# Changing a nanobody against a tRNA-binding domain

The target is the tRNA-binding domain of methionine--tRNA ligase from Clostridium acetobutylicum, and the binder is a nanobody.

Target: DVDKLDLRVVKVLECEPVKKSKKLLKLKVELGGEERQVLSGISQFYKPEDLIGKKVVLVANLKPAKLMGQLSQGMILAVATDDDSKLYTLDIPEDIPTGSIVR

Starting nanobody: QVQLVESGGGSVQAGGSLRLSCAASGSISSFNAMAWFRQAPGKGREGVAVIDSDGTYADAVKGRFTISQDNAKNTLYLQMNSLKPEDTAMYYCAATTRRFSLYLFSRLDNWDYWGQGTQVTVSS

This is the structural model for those sequences.
Amino acid sequence: DVDKLDLRVVKVLECEPVKKSKKLLKLKVELGGEERQVLSGISQFYKPEDLIGKKVVLVANLKPAKLMGQLSQGMILAVATDDDSKLYTLDIPEDIPTGSIVR
Amino acid sequence: QVQLVESGGGSVQAGGSLRLSCAASGSISSFNAMAWFRQAPGKGREGVAVIDSDGTYADAVKGRFTISQDNAKNTLYLQMNSLKPEDTAMYYCAATTRRFSLYLFSRLDNWDYWGQGTQVTVSS
């Protein structure tokens, strides 16, 4: 059996660094009327003010996990070079509603 | 070339604790990440916890297991507290030199090196 990823558009409402982590950001995202806490390891590439208000893609059906003791209810998709010298989120135009399915 | 050997498994009653160790034949600082997996009878192998070279760690949302490592001893640890019968499984140490997303640590194809496993049995 192959698990299918549930990819959804979300909007970043809040973002702050995670204590004692060099790379984690803690985000509050809006997913079609609900809110989720999500951690993302992109702080070396994005400041919180760069992410707030952006629409990005979330893998919405991962089992929740704790990263550095903080609950994460999904994963923000990003693309990166093999050496991690560059990283970008998958950015979605503002006229696409949150909760929209990536297909 | 690289060998991972788990130890510390055994039988324990529910509510008990165990600490698993994974000794590596080479320097663990050369790995991008190390992880613990487990496999219960009749089930697929699943990720328990991961730690990367920066000390960033992730674990399943159980709150009872803590991953750590000691670079000086080339050893990865899993502290298992408040054990329940459903934790009964073969536990495996894994490592990789490749980059990957910590959120997908349970994907088996991320991991290049595997130990042979140590059995944990939790009786009620």
């Amino acid at each position: 059996d192959v698990d299918k990823l549930d990819l959804r558009v979300v909007k970043v409402l809040e973002c702050e660094p995670v204590k004692k982590s060099k790379k984690l950001l803690k985000l509050k995202v809006e997913l079609g009327g609900e809110e989720r806490q999500v951690l993302s390891g992109i702080s070396q590439f994005y400041k919180p003010e760069d992410l707030i208000g952006k629409k990005v893609v979330l893998v919405a059906n991962l089992k929740p996990a704790k990263l550095m003791g903080q609950l994460s209810q999904g994963m923000i998709l990003a693309v990166a070079t093999d050496d991690d010298s560059k990283l970008y989120t998958l950015d979605i135009p503002e006229d696409i509603p949150t909760g929209s399915i990536v297909r | 070339q690289v060998q991972l050997v788990e130890s510390g498994g055994g039988s324990v009653q529910a509510g008990g604790s165990l600490r698993l160790s994974c000794a590596a034949s080479g320097s663990i600082s050369s790995f991008n990440a190390m992880a613990w997996f487990r496999q219960a009878p009749g089930k697929g192998r699943e990720g328990v916890a991961v730690i990367d070279s920066d000390g960033t760690y992730a674990d399943a949302v159980k709150g009872r297991f803590t991953i750590s490592q000691d670079n000086a001893k080339n050893t990865l640890y899993l502290q298992m507290n408040s054990l329940k019968p459903e934790d009964t499984a073969m536990y495996y140490c894994a490592a990789t030199t490749r980059r990957f997303s910590l959120y997908l640590f349970s994907r088996l194809d991320n991991w290049d090196y595997w130990g042979q496993g140590t059995q944990v049995t939790v009786s009620s």

The target's site includes a lysine-rich loop around K23, a stretch from L62 to M75 with several hydrophobic side chains, and an acidic loop at D82–D84. Numbering is sequential along each chain, without an antibody scheme.

All structures and binding effects here are computed predictions, not measurements. Each round alters the nanobody and compares it with the reference, the best design so far.

## Round 1: R99S and L102N

Q: In CDR3, R99 forms a salt bridge with target D84, and L102 grazes target K23. What do serine and asparagine do here?

A: The pair is predicted to impair binding severely, and no reliable pose emerges. Losing the bridge may matter, but the changes are not separated.

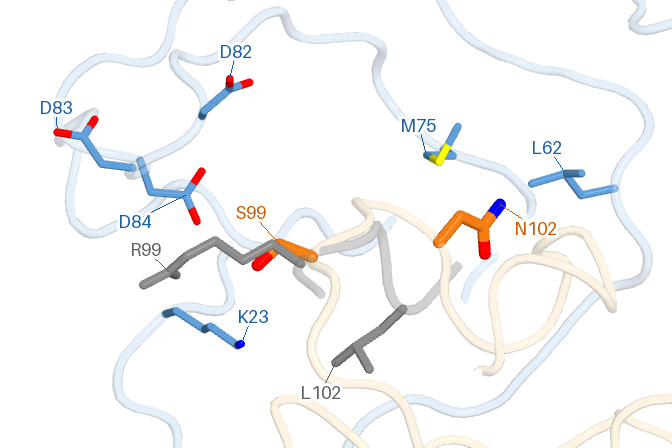
R99S and L102N overlaid on the earlier pose near K23 and D84, with old side chains gray, new ones orange and target residues blue. Here and below, any dashes link polar atoms that lie close in one sampled model; a bond that most other predictions lack is treated as absent in the text.

## Round 2: T56D

Q: T56 in CDR2 rests against target K23, L24 and M68. How does aspartate fare?

A: It is predicted to improve binding, and this design becomes the reference. D56 keeps the M68 contact, hydrogen-bonds to S21 and forms a salt bridge with K23, so a negative charge seems to suit this loop. Binder L102 also now meets target L67.

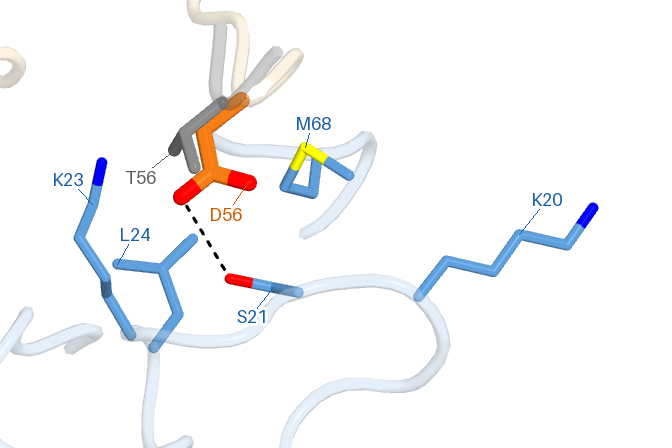
T56D with target S21, K23 and M68.

## Round 3: R99Y and S101G

Q: R99 pairs with target D84, while S101, also in CDR3, brushes M75. What follows from tyrosine and glycine?

A: By the model, the variant is much less likely to bind, and its placement is uncertain. Lost charge or a looser loop could be responsible.

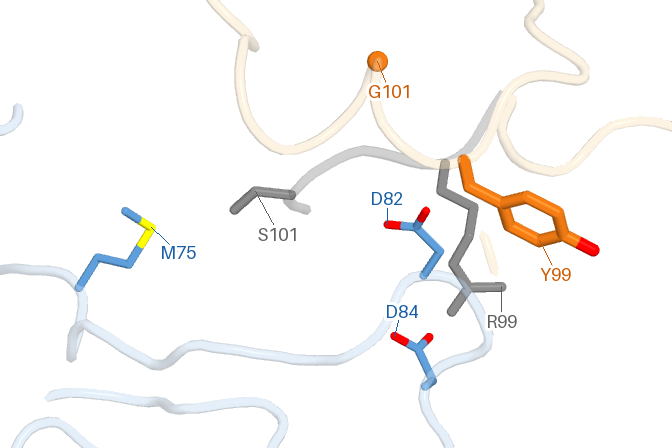
R99Y and S101G overlaid on the earlier pose near target M75 and D84.

## Round 4: G55Y

Q: G55 in CDR2 hardly reaches target M68. What happens with tyrosine?

A: Predicted binding suffers badly, with no dependable pose. The loop may need glycine's small size or backbone freedom.

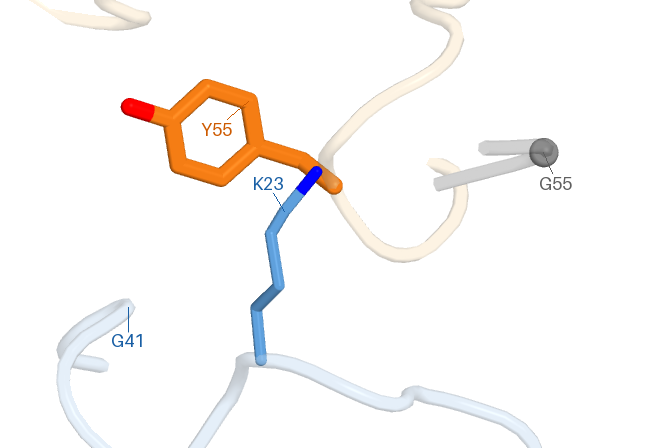
G55Y overlaid on the earlier pose near target K23 and G41.

## Round 5: D56W

Q: Binder D56 engages target S21, K23 and M68. How does tryptophan compare?

A: It is predicted to impair binding greatly, leaving the pose unresolved. A bulky, neutral ring presumably cannot replace the carboxylate beside K23.

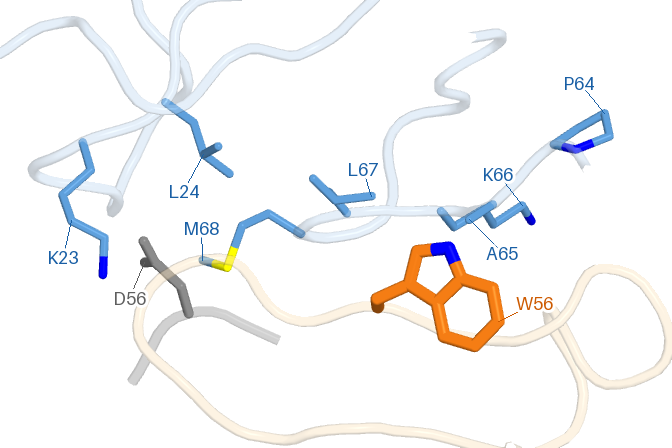
D56W overlaid on the earlier pose near target K23, L24 and M68.

## Round 6: A58D and L104H

Q: A58 in CDR2 touches target L67, and L104 in CDR3 touches L62 and M75. What do aspartate and histidine bring?

A: The model finds binding far less likely and offers no trustworthy pose. Both changes put polar groups against hydrophobic surfaces, so either could be the cause.

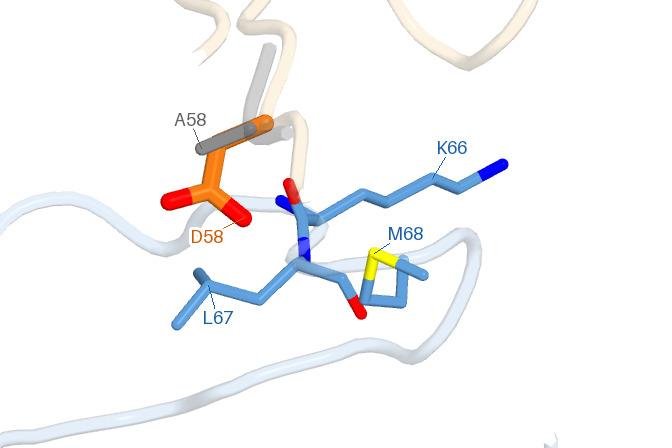
A58D overlaid on the earlier pose near target K66, L67 and M68.

## Round 7: Y57N

Q: Y57 in CDR2 lies against target M68, and their backbones share a hydrogen bond. What does asparagine do?

A: Predicted binding is essentially unchanged, and the reference stays. N57 keeps both interactions, suggesting the ring is dispensable. Elsewhere, binder L102 leaves L67, while D56 and R99 add packing with S21 and D84, respectively.

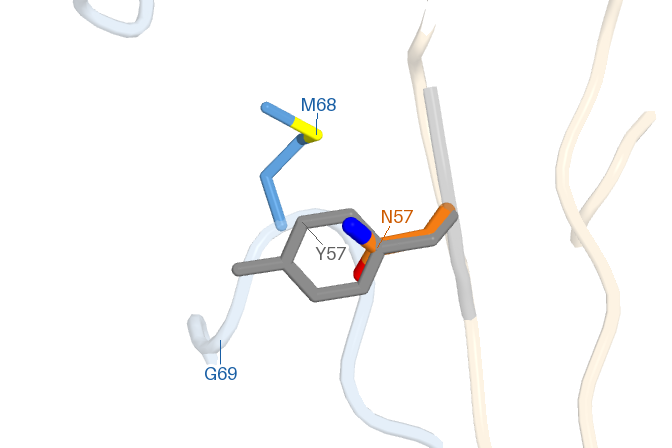
Y57N with target M68 and G69.

## Round 8: D56S

Q: Binder D56 bonds with target S21 and K23 and touches M68. What comes of serine?

A: The variant is much less likely to bind, by the model. S56 only skims K23 and M68, and the lost salt bridge and hydrogen bond probably explain the drop.

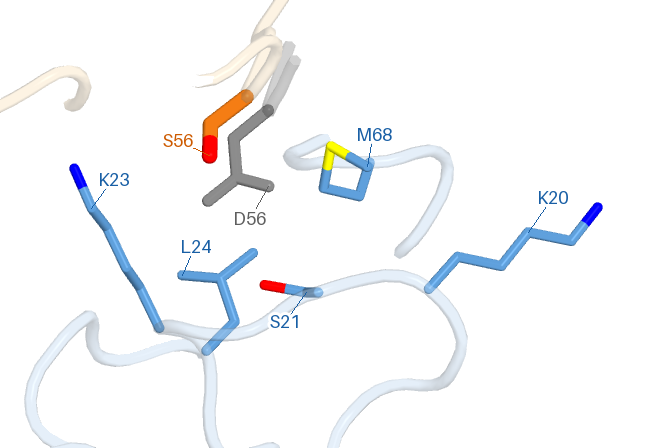
D56S with target S21, K23 and M68.

## Round 9: D52E

Q: D52 in CDR2 also forms a salt bridge with target K23. How does the longer glutamate behave?

A: It is predicted to impair binding sharply, and no credible pose is found. The charge is the same, so reach may be what matters.

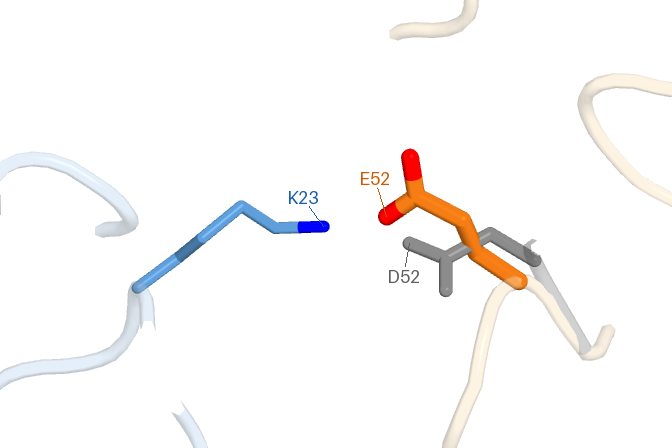
D52E overlaid on the earlier pose near target K23.

## Round 10: L102N

Q: Binder L102 sits against target L67. What does asparagine do on its own?

A: Binding becomes far less likely in the model, with no settled pose. A polar amide is probably a poor partner for the target's leucine.

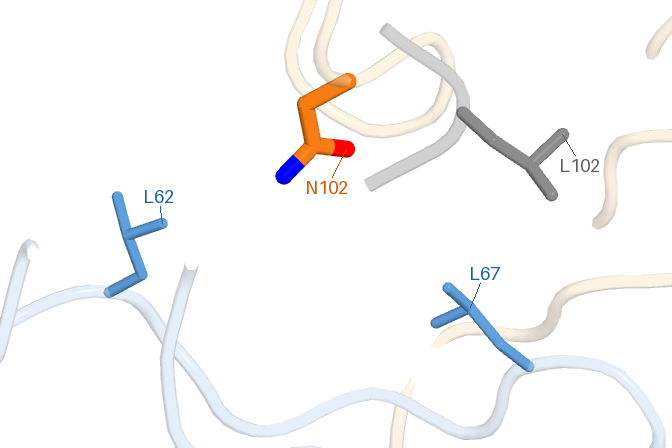
L102N overlaid on the earlier pose near target L62 and L67.

## Round 11: D52I

Q: Binder D52 pairs with target K23. What if it becomes isoleucine?

A: Predicted binding is heavily impaired, and the pose is unreliable. Isoleucine cannot form the bridge; together with glutamate, it suggests a need for both charge and short length.

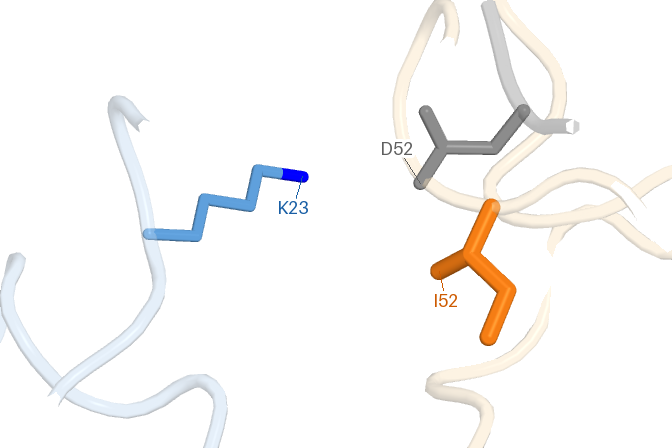
D52I with target K23.

## Round 12: S101F

Q: Binder S101 makes only glancing contact with target M75. How does phenylalanine fare?

A: The model rates binding much less likely and cannot place the nanobody with confidence. The old contact does not explain why.

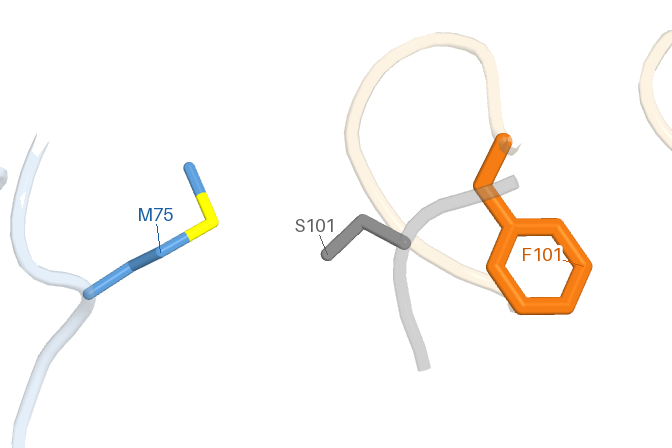
S101F overlaid on the earlier pose near target M75.

## Round 13: D56S and L104H

Q: Binder D56 meets target S21, K23 and M68, and L104 meets L62 and M75. What do serine and histidine do together?

A: They are predicted to impair binding severely, without a convincing pose. D56S is already costly alone, so the part played by L104H stays unknown.

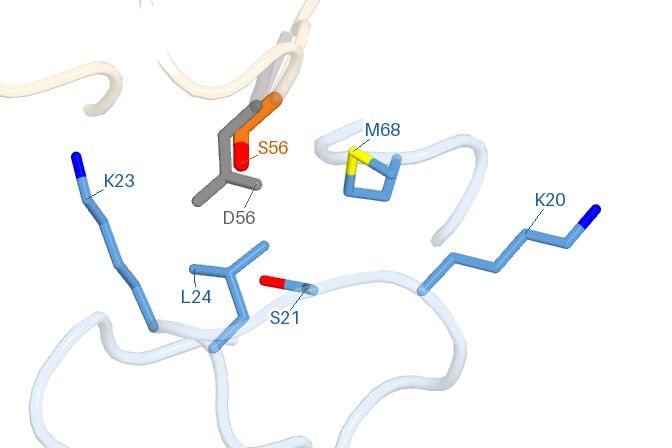
D56S with target S21, K23 and M68.

## Round 14: S101T and Y103V

Q: Binder S101 brushes target M75. Y103 in CDR3 now lies against L62, L67, S72 and G74, hydrogen-bonding to the backbone of K63, S72 and G74. What follows from threonine and valine?

A: By the model, binding is far less likely, and the pose is in doubt. Valine lacks tyrosine's reach and hydroxyl, a plausible cause, though S101T may contribute.

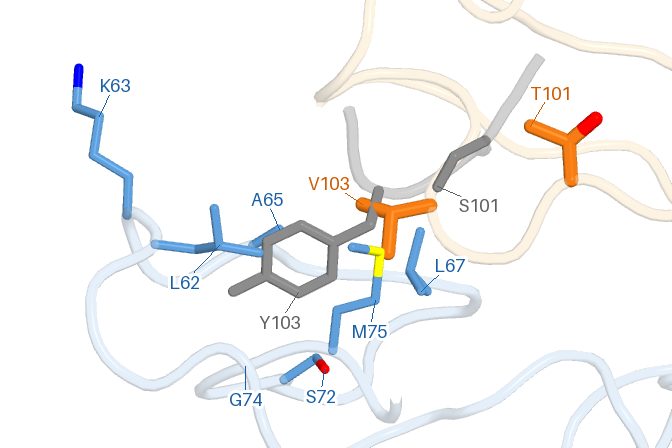
S101T and Y103V with target L62, K63, S72, G74 and M75.

## Round 15: D56E

Q: Binder D56 hydrogen-bonds to target S21, pairs with K23 and touches M68. How does glutamate compare?

A: It is predicted to impair binding greatly. E56 keeps the S21 bond, contacts K23 and M68, and bonds to the backbone of K22 and K23, but the salt bridge is gone. The extra length seems to misplace the charge.

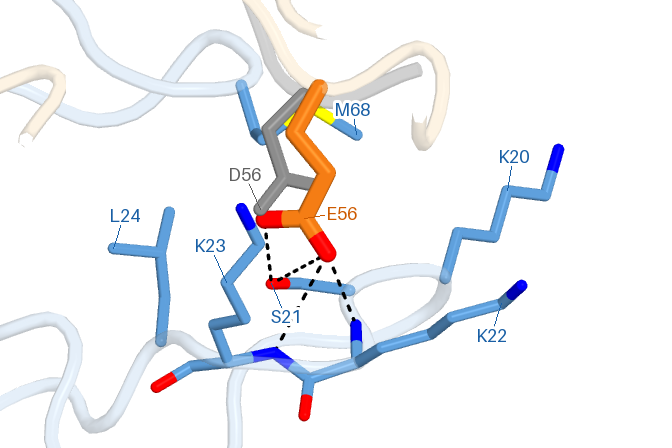
D56E with target S21, K22, K23 and M68.

## Round 16: R99Y

Q: Binder R99 forms a salt bridge with target D84. What does tyrosine do alone?

A: Modelled binding falls steeply, and no firm pose appears. This change would suffice to account for round 3, probably because the acidic loop favors a positive partner.

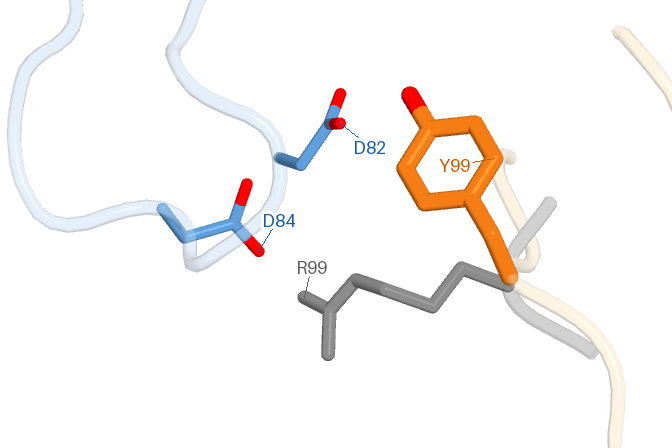
R99Y overlaid on the earlier pose near target D82 and D84.

## Round 17: R99K

Q: Binder R99 pairs with target D84. What about lysine?

A: Lysine is predicted to improve binding and is carried into the new reference. K99 keeps the bridge, and binder D56 gains packing with S21. Retaining the charge probably helps, but the contacts do not clearly explain the advantage over arginine.

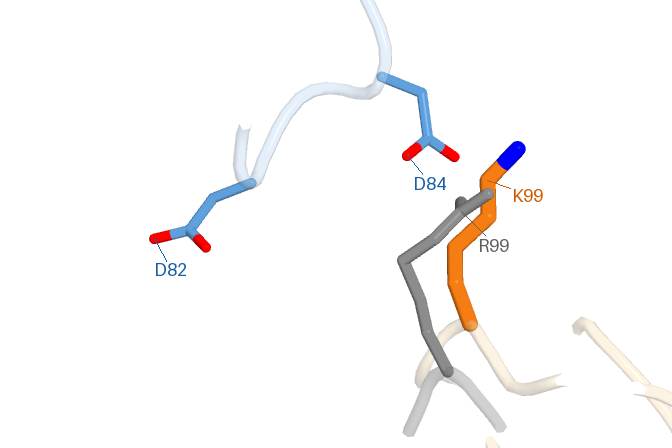
R99K with target D82 and D84.

## Round 18: D59K and S101H

Q: D59 in CDR2 shares a backbone hydrogen bond with target K66, and S101 grazes M75. What do lysine and histidine bring?

A: The variant is more likely to bind, by the model, and both changes are kept. K59 retains the backbone bond, and H101 nestles against M75. Binder K99 adds a hydrogen bond to the D82 backbone, while D56 loses its extra packing with S21. Neither change can be credited alone, and the contrast with phenylalanine at 101 remains unexplained.

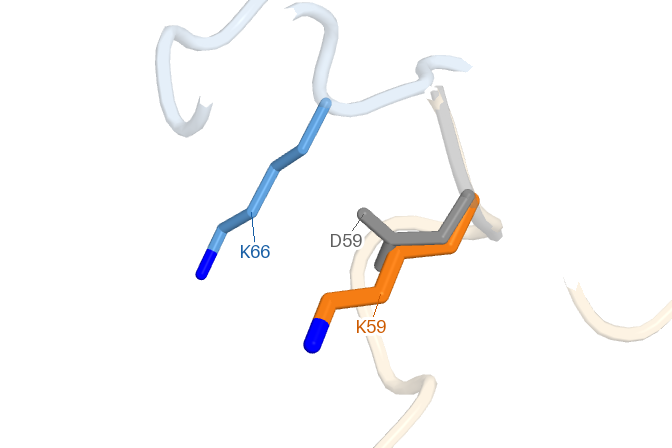
D59K with target K66.

## The resulting design

The best design carries T56D, D59K, R99K and S101H. It is predicted to bind far better than the start, with a confidently modelled interface.

Final nanobody: QVQLVESGGGSVQAGGSLRLSCAASGSISSFNAMAWFRQAPGKGREGVAVIDSDGDYAKAVKGRFTISQDNAKNTLYLQMNSLKPEDTAMYYCAATTRKFHLYLFSRLDNWDYWGQGTQVTVSS

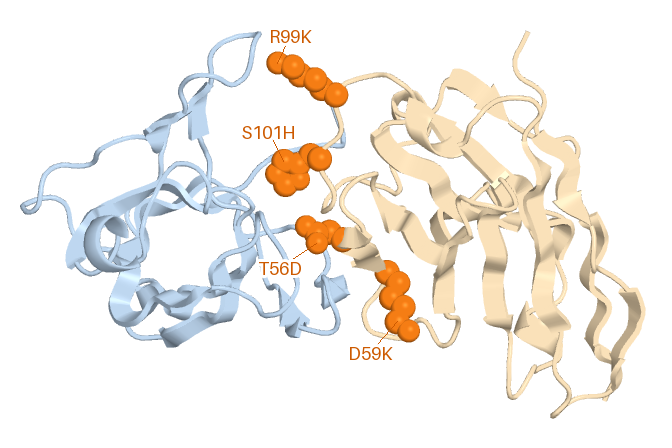
The whole complex, with the target pale blue, the binder pale orange and the changed side chains as orange spheres.

## What the predictions favor

The predictions favor short acids around target K23: aspartate at binder positions 52 and 56, alongside the untested D54. Opposite target D84, they favor a positive charge at 99, with lysine ahead of arginine.

Binder L102 and A58 contact target L67, H101 and L104 contact M75, and Y103 combines packing with hydrogen bonds to the target's backbone. Among these, the case for keeping L102 is the most direct, since A58, Y103 and L104 are changed only in pairs and H101 arrives with K59. Positions 57 and 59 bond through their backbones and appear more tolerant.

The model argues against lengthening or neutralizing the acids at 52 and 56, removing the charge at 99, or introducing tyrosine at 55, phenylalanine at 101 or asparagine at 102.